# Minibinder mutations against 1,4-dihydroxy-2-naphthoyl-CoA hydrolase

The target was 1,4-dihydroxy-2-naphthoyl-CoA hydrolase.

Target sequence: MTQKDYTLAATIRVRYSETDQMGVVYYANYLDWFEVARTELCRLSGIPYSKWEEDGLILPVVETHCRYKHPARYDDQIQLWCRITDVKIYSVTFEYRLLRASDYKLIAEGWTKHGCTNCEGRLYKKEHPFYNWLMSQEQSEPSGE

Starting binder sequence: MEKEYPFSISESRSFDENGKPTTPTIRIEIDFDQLDKIVQEENPELKPFTPKQQEELLNLLKSGNFSLKELLDLAIEILKKQ

All structures and binding outcomes here were predicted by computation, and none was measured in an assay.

## The paired strand and the binder's third helix

Consider Glu11Lys, which was predicted to leave binding about the same as in the starting design. In the binder's first strand, both residues made a backbone hydrogen bond with target Thr64, and lysine also rested against target Leu31. Backbone pairing can tolerate a change of side chain, which may explain why reversing the charge mattered little. The starting design was kept.

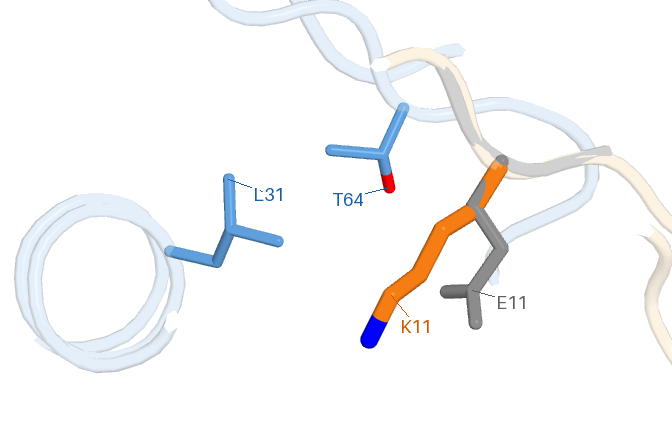
Glu11Lys beside target Leu31 and Thr64, with the old side chain gray, the new one orange and target residues blue. Dashes in these pictures mark polar contacts in a single prediction; the discussion ignores those that don't recur across predictions.

For predicted binding, combining Glu4Lys, Ile9Met and Glu70Arg was harmful, and the candidate was dropped. It could not be placed reliably on the target, so only the old contacts offered clues. Binder Glu4 had formed a salt bridge with target Lys69, which another lysine could repel, and Ile9 had fitted against target Tyr27 and Tyr68.

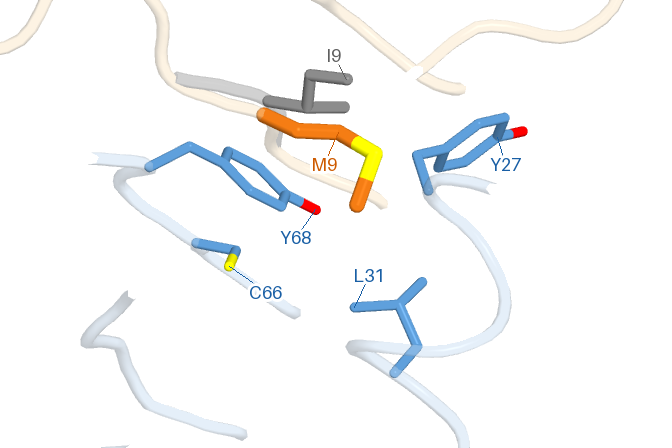
Ile9Met with target Tyr27, Leu31, Cys66 and Tyr68.

Phe7Met, Phe15Leu and Leu68Phe left the modelled hold on the target tighter, and this became the best design so far. In the strand, Met7 kept its backbone bond to target Tyr68 and now also nestled against that residue. In the following loop, Leu15 reached target Val62 as well as Pro60. In the third helix, Phe68 only grazed target Val24 and Val25, whereas leucine had met target Tyr68, His70 and Pro71. Improved nonpolar fit at positions 7 and 15 was a plausible cause, although no mutation was tested alone.

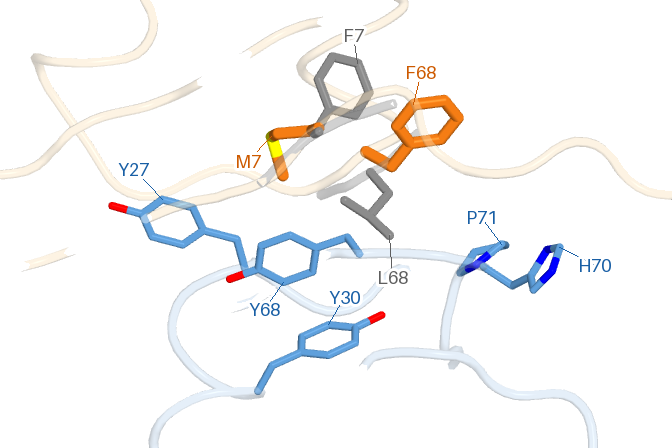
Leu68Phe and Phe7Met with target Tyr27, Tyr30, Tyr68, His70 and Pro71.

## The binder's loops and neighbouring strand positions

Versus the best design so far, Phe66Leu was predicted to bind about equally well and was not adopted. Both residues, in the loop before the third helix, lay against target Tyr27 and shared a backbone hydrogen bond with it. An aromatic ring therefore seemed unnecessary here.

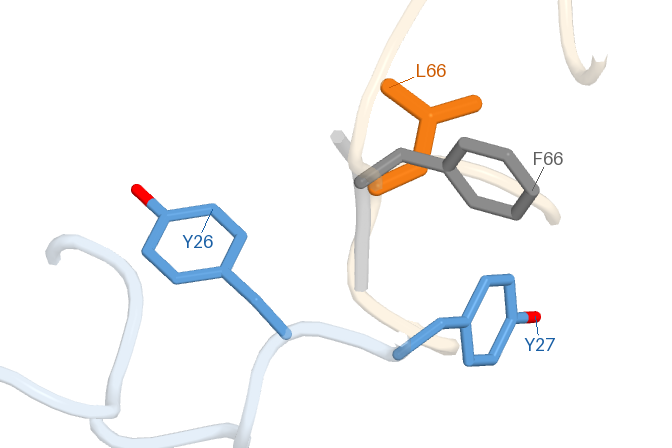
Phe66Leu with target Tyr26 and Tyr27.

Ser8Asp, Phe66His and Ser67Ala were tried together; computed binding dropped steeply, with no dependable binding geometry. Binder Ser8 had touched target Arg67, and Phe66 target Tyr27. Alanine lacked the hydroxyl suited to Ser67's hydrogen bond with target Asp20, a possible cost that could not be separated from the other mutations.

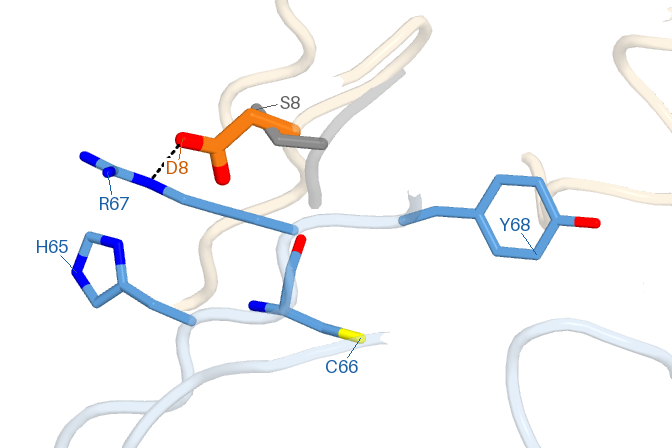
Ser8Asp with target His65, Cys66, Arg67 and Tyr68.

Consider Leu15Val, Asn65Ser and Lys69Met, which greatly worsened predicted binding and left the binder's placement uncertain. Binder Asn65 had contacted target Tyr26, Tyr27 and Ala28, hydrogen bonding to the backbone of the last, while Lys69 had lain against target Met22 and Val24. The shorter side chains at positions 15 and 65 may have failed to reach their partners.

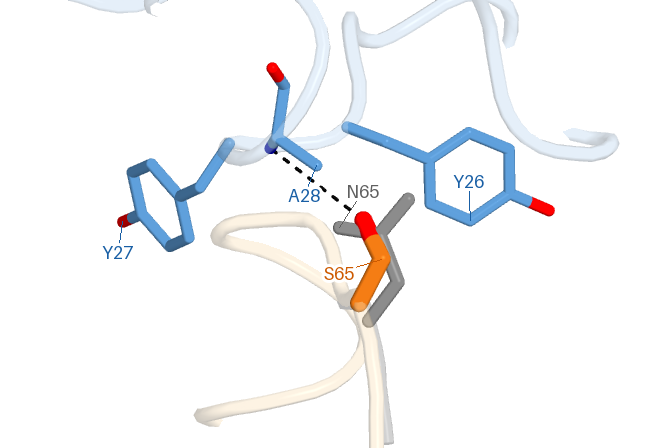
Asn65Ser with target Tyr26, Tyr27 and Ala28.

For modelled binding, Glu11Asp, Glu17Tyr and Glu70Lys were very harmful, and no reliable complex emerged. Binder Glu17 had made no steady contact, and Glu70 had sat near the like-charged target Asp20, so the contacts did not explain the loss. Aspartate generally suits strands poorly and might have disturbed the pairing with target Thr64.

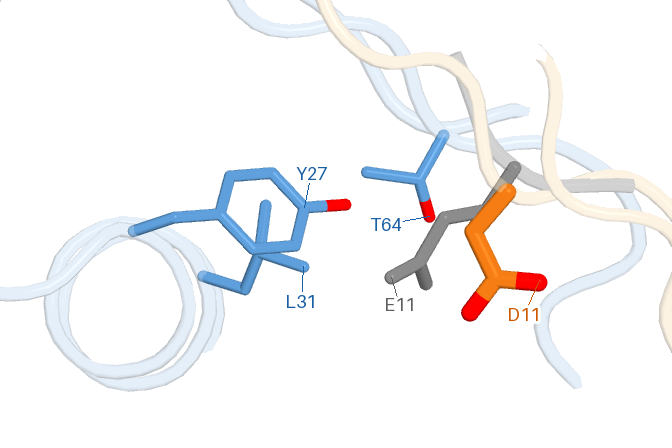
Glu11Asp with target Tyr27, Leu31 and Thr64.

Glu11Phe, Arg13Val and Gly19Asn left the predicted hold looser than that of the best design so far. The strand kept its backbone bonds to target Thr64 and Val62, and loop position 19 still only brushed the target. However, binder Leu15 lost target Pro60 and Val62, and binder Pro21 also left Pro60. Losing this nonpolar patch may have outweighed new contacts with target Tyr27 and Tyr68.

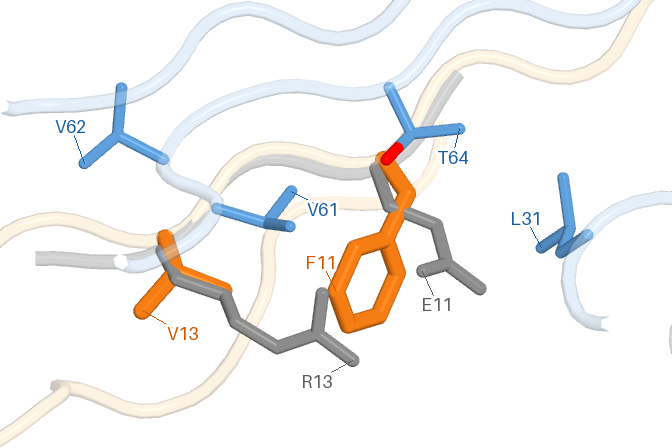
Glu11Phe and Arg13Val with target Leu31, Val61, Val62 and Thr64.

Versus the best design so far, Asn65Val was predicted to bind far worse, and its position on the target was unresolved. This single mutation showed how sensitive the site was. Valine has no amide to hydrogen bond with the backbone of target Ala28, and its branched shape may also have suited the loop poorly.

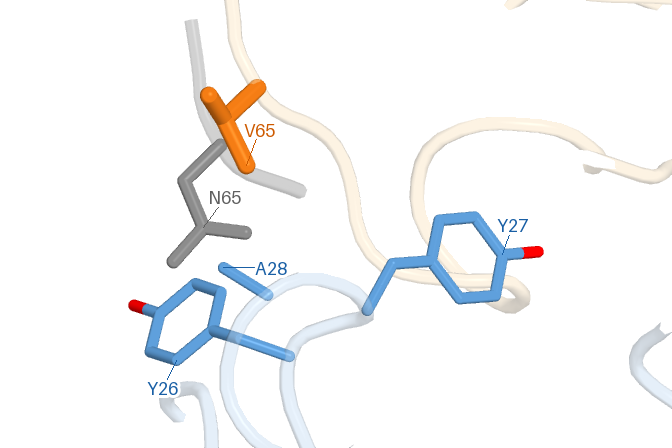
Asn65Val with target Tyr26, Tyr27 and Ala28.

## Strand side chains and the binder's helices

Arg13Ala was tried alone; computed binding rose, and the mutation was carried forward. The backbone bond to target Val62 remained, while binder Glu4 lost its packing against target Lys69 and binder Lys69 lost target Met22. These contacts did not explain the gain, but the long, charged side chain appeared dispensable.

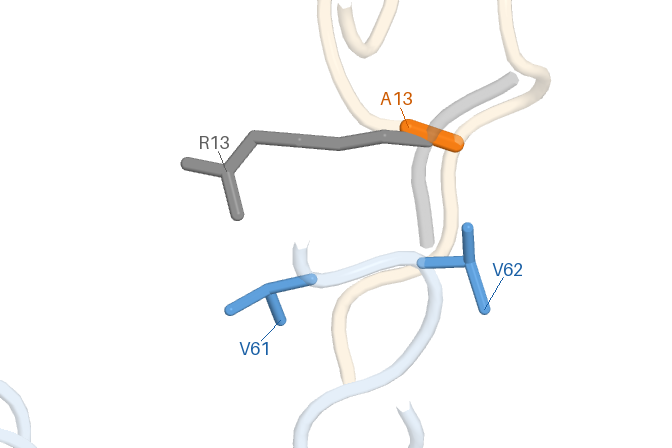
Arg13Ala with target Val61 and Val62.

Consider Glu11Val, Ser67Val and Phe68Met, which made predicted binding much worse and gave no trustworthy arrangement. In the best design so far, Ser67 hydrogen bonded to target Asp20, and Phe68 now rested on target Pro71. Valine would have put a nonpolar group beside that aspartate, one possible cause among the three mutations.

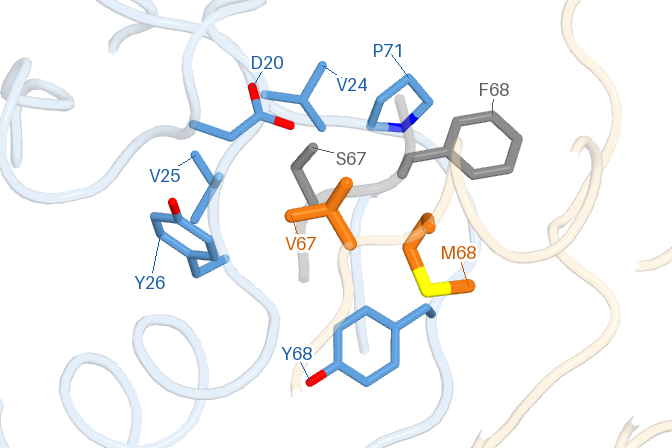
Ser67Val and Phe68Met with target Asp20, Val24, Tyr68 and Pro71.

For expected binding, Ile9Ala, Asn18Asp and Ser67Glu were severely harmful, leaving the complex ill defined. Alanine removed most of the side chain that had met target Tyr27 and Tyr68, and glutamate risked repelling target Asp20. Binder Asn18 had only skimmed target Glu120 and Gly121, though an acid there could also have been unwelcome.

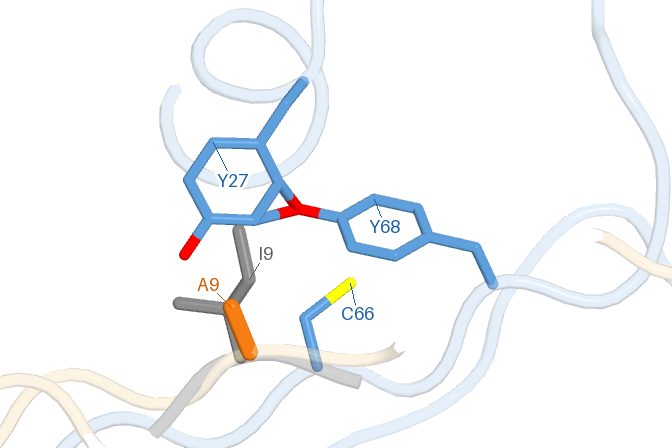
Ile9Ala with target Tyr27, Cys66 and Tyr68.

Glu11Lys, Leu35Phe and Leu71Met left the modelled hold tighter, and all three were carried forward. Lys11 again touched target Leu31 while pairing with Thr64, and binder Leu15 gained target Leu123. Positions 35 and 71, in the first and third helices, had no steady target contact before or after. Because Glu11Lys alone had been neutral in the starting design, the helix mutations may have acted indirectly, or lysine may have suited the newer background.

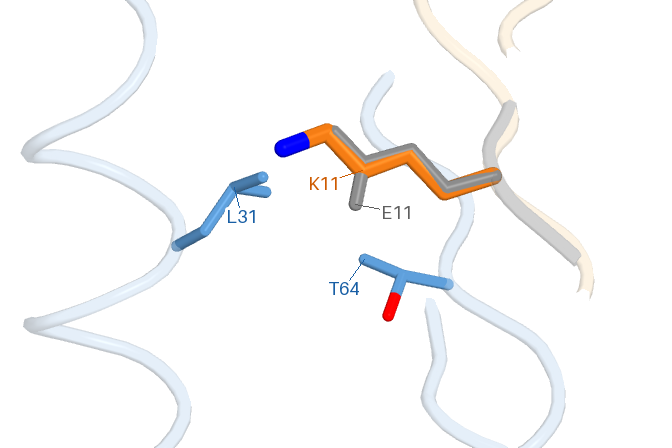
Glu11Lys with target Leu31 and Thr64.

Versus this new best design, the candidate with Pro6Arg, Gln53Glu and Leu74Lys was predicted to bind worse. None of the original residues had contacted the target steadily, and of the new ones only Arg6 grazed it, at target Tyr68. Binder Leu61 lost a hydrogen bond to target Tyr27, while binder Asn65 gained one. Removing a rigid loop proline or a helix leucine may have unsettled the binder's own shape.

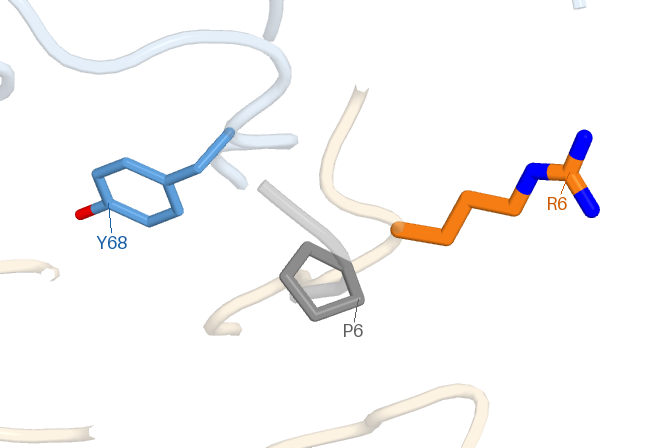
Pro6Arg with target Tyr68.

## Around target Tyr27 and Tyr68

Glu4Gln, Ala13Glu and Phe68Asn were tried together; computed binding fell sharply, and no convincing placement was found. Binder Glu4 had touched target His70, and Ala13 had paired with target Val62. A small polar asparagine was probably a poor substitute for the ring against target Pro71, though its share of the loss was unknown.

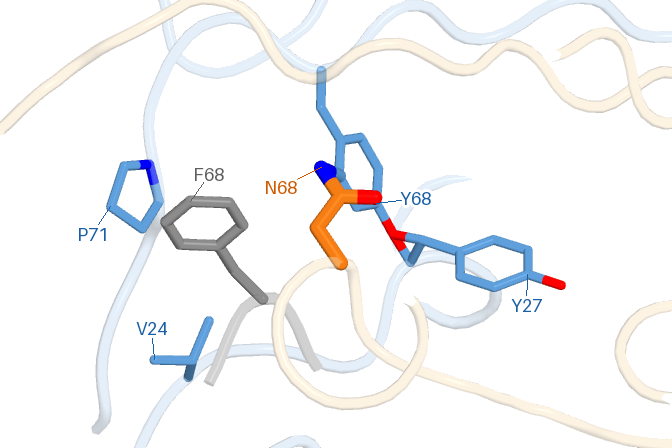
Phe68Asn with target Val24, Tyr27, Tyr68 and Pro71.

Consider Met7Ile, Gly19Ala and Gly64Leu, which weakened predicted binding greatly and left the geometry in doubt. Flexible Met7 had fitted against target Tyr27 and Tyr68, where branched isoleucine might not. Both binder glycines had made only glancing contact, but they may have allowed loop turns that other residues resist.

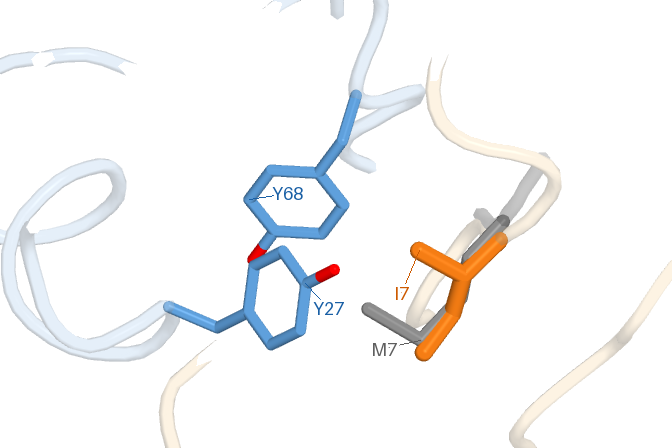
Met7Ile with target Tyr27 and Tyr68.

For modelled binding, Ile9Val, Asn65Asp and Ser67Asp were highly damaging, with no reliable structure to inspect. Valine shortened the side chain facing target Tyr27 and Tyr68. The two aspartates replaced hydrogen bond donors in the binder's loop and added negative charge near target Asp20, probably a poor match.

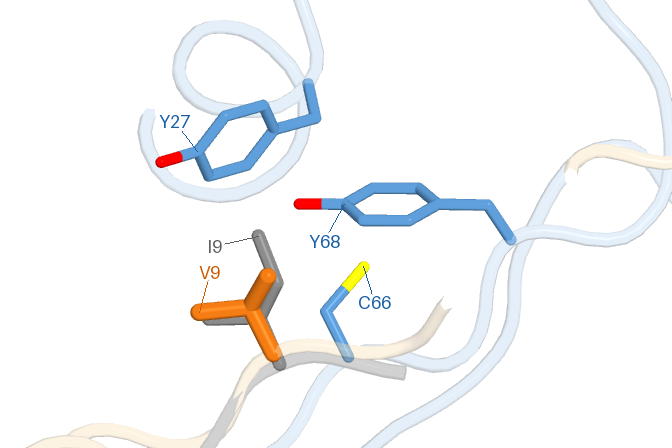
Ile9Val with target Tyr27, Cys66 and Tyr68.

Lys11Asn, Phe66Trp and Glu70Lys left the predicted hold far looser than that of the best design so far. Trp66 kept the contacts with target Tyr27, and Lys70 replaced a like-charge pairing with contact to target Asp20 and a hydrogen bond to target Tyr26. Asn11 still paired with target Thr64 but lost Leu31, while binder Leu61 lost its bond to target Tyr27 and Phe68 left target Pro71. Bulky tryptophan may have shifted its neighbours, or asparagine may have weakened the strand.

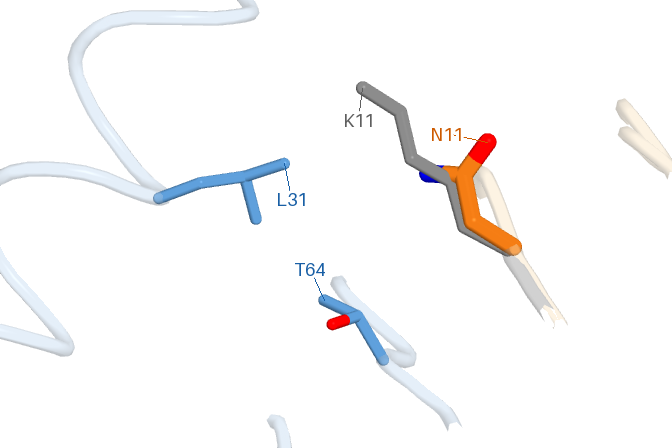
Lys11Asn with target Leu31 and Thr64.

## The interface as a whole

The best design overall carried Phe7Met, Glu11Lys, Arg13Ala, Phe15Leu, Leu35Phe, Leu68Phe and Leu71Met. It was predicted to bind far better than the start, and its interface was modelled with confidence.

Final binder sequence: MEKEYPMSISKSASLDENGKPTTPTIRIEIDFDQFDKIVQEENPELKPFTPKQQEELLNLLKSGNFSFKEMLDLAIEILKKQ

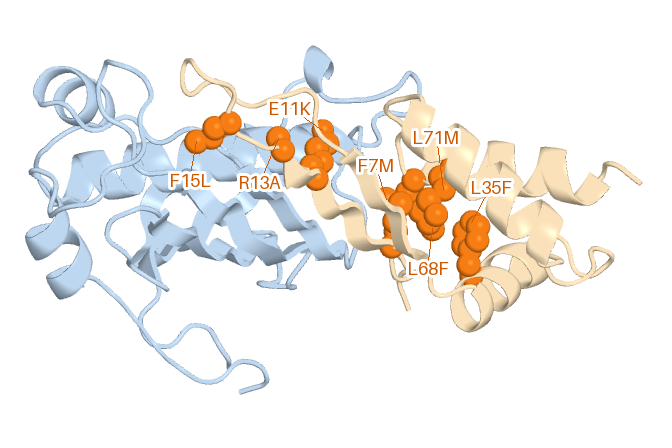
The final complex, with the target pale blue, the binder pale orange and side chains that differ from the start as orange spheres.

The predictions favored a binder whose backbone at positions 5, 7, 9, 11 and 13 paired with target Lys69, Tyr68, Cys66, Thr64 and Val62. Along that stretch, the preferred design set nonpolar Met7 and Ile9 against target Tyr27 and Tyr68, a long Lys11 against target Leu31, and a small alanine at 13. Leu15 covered target Pro60, Val62 and Leu123.

In the second contact region, they favored asparagine at binder position 65 for the backbone of target Ala28, phenylalanine or leucine at 66 for target Tyr27, serine at 67 for target Asp20, and a nonpolar residue at 68 for target Pro71.

The clearest mutation to avoid was Asn65Val. Candidates that replaced binder Ile9, Ser67 or the loop glycines at 19 and 64 were also predicted to bind worse, though always with other mutations present. The same held for a positive charge at binder position 70, however attractive it looked beside target Asp20.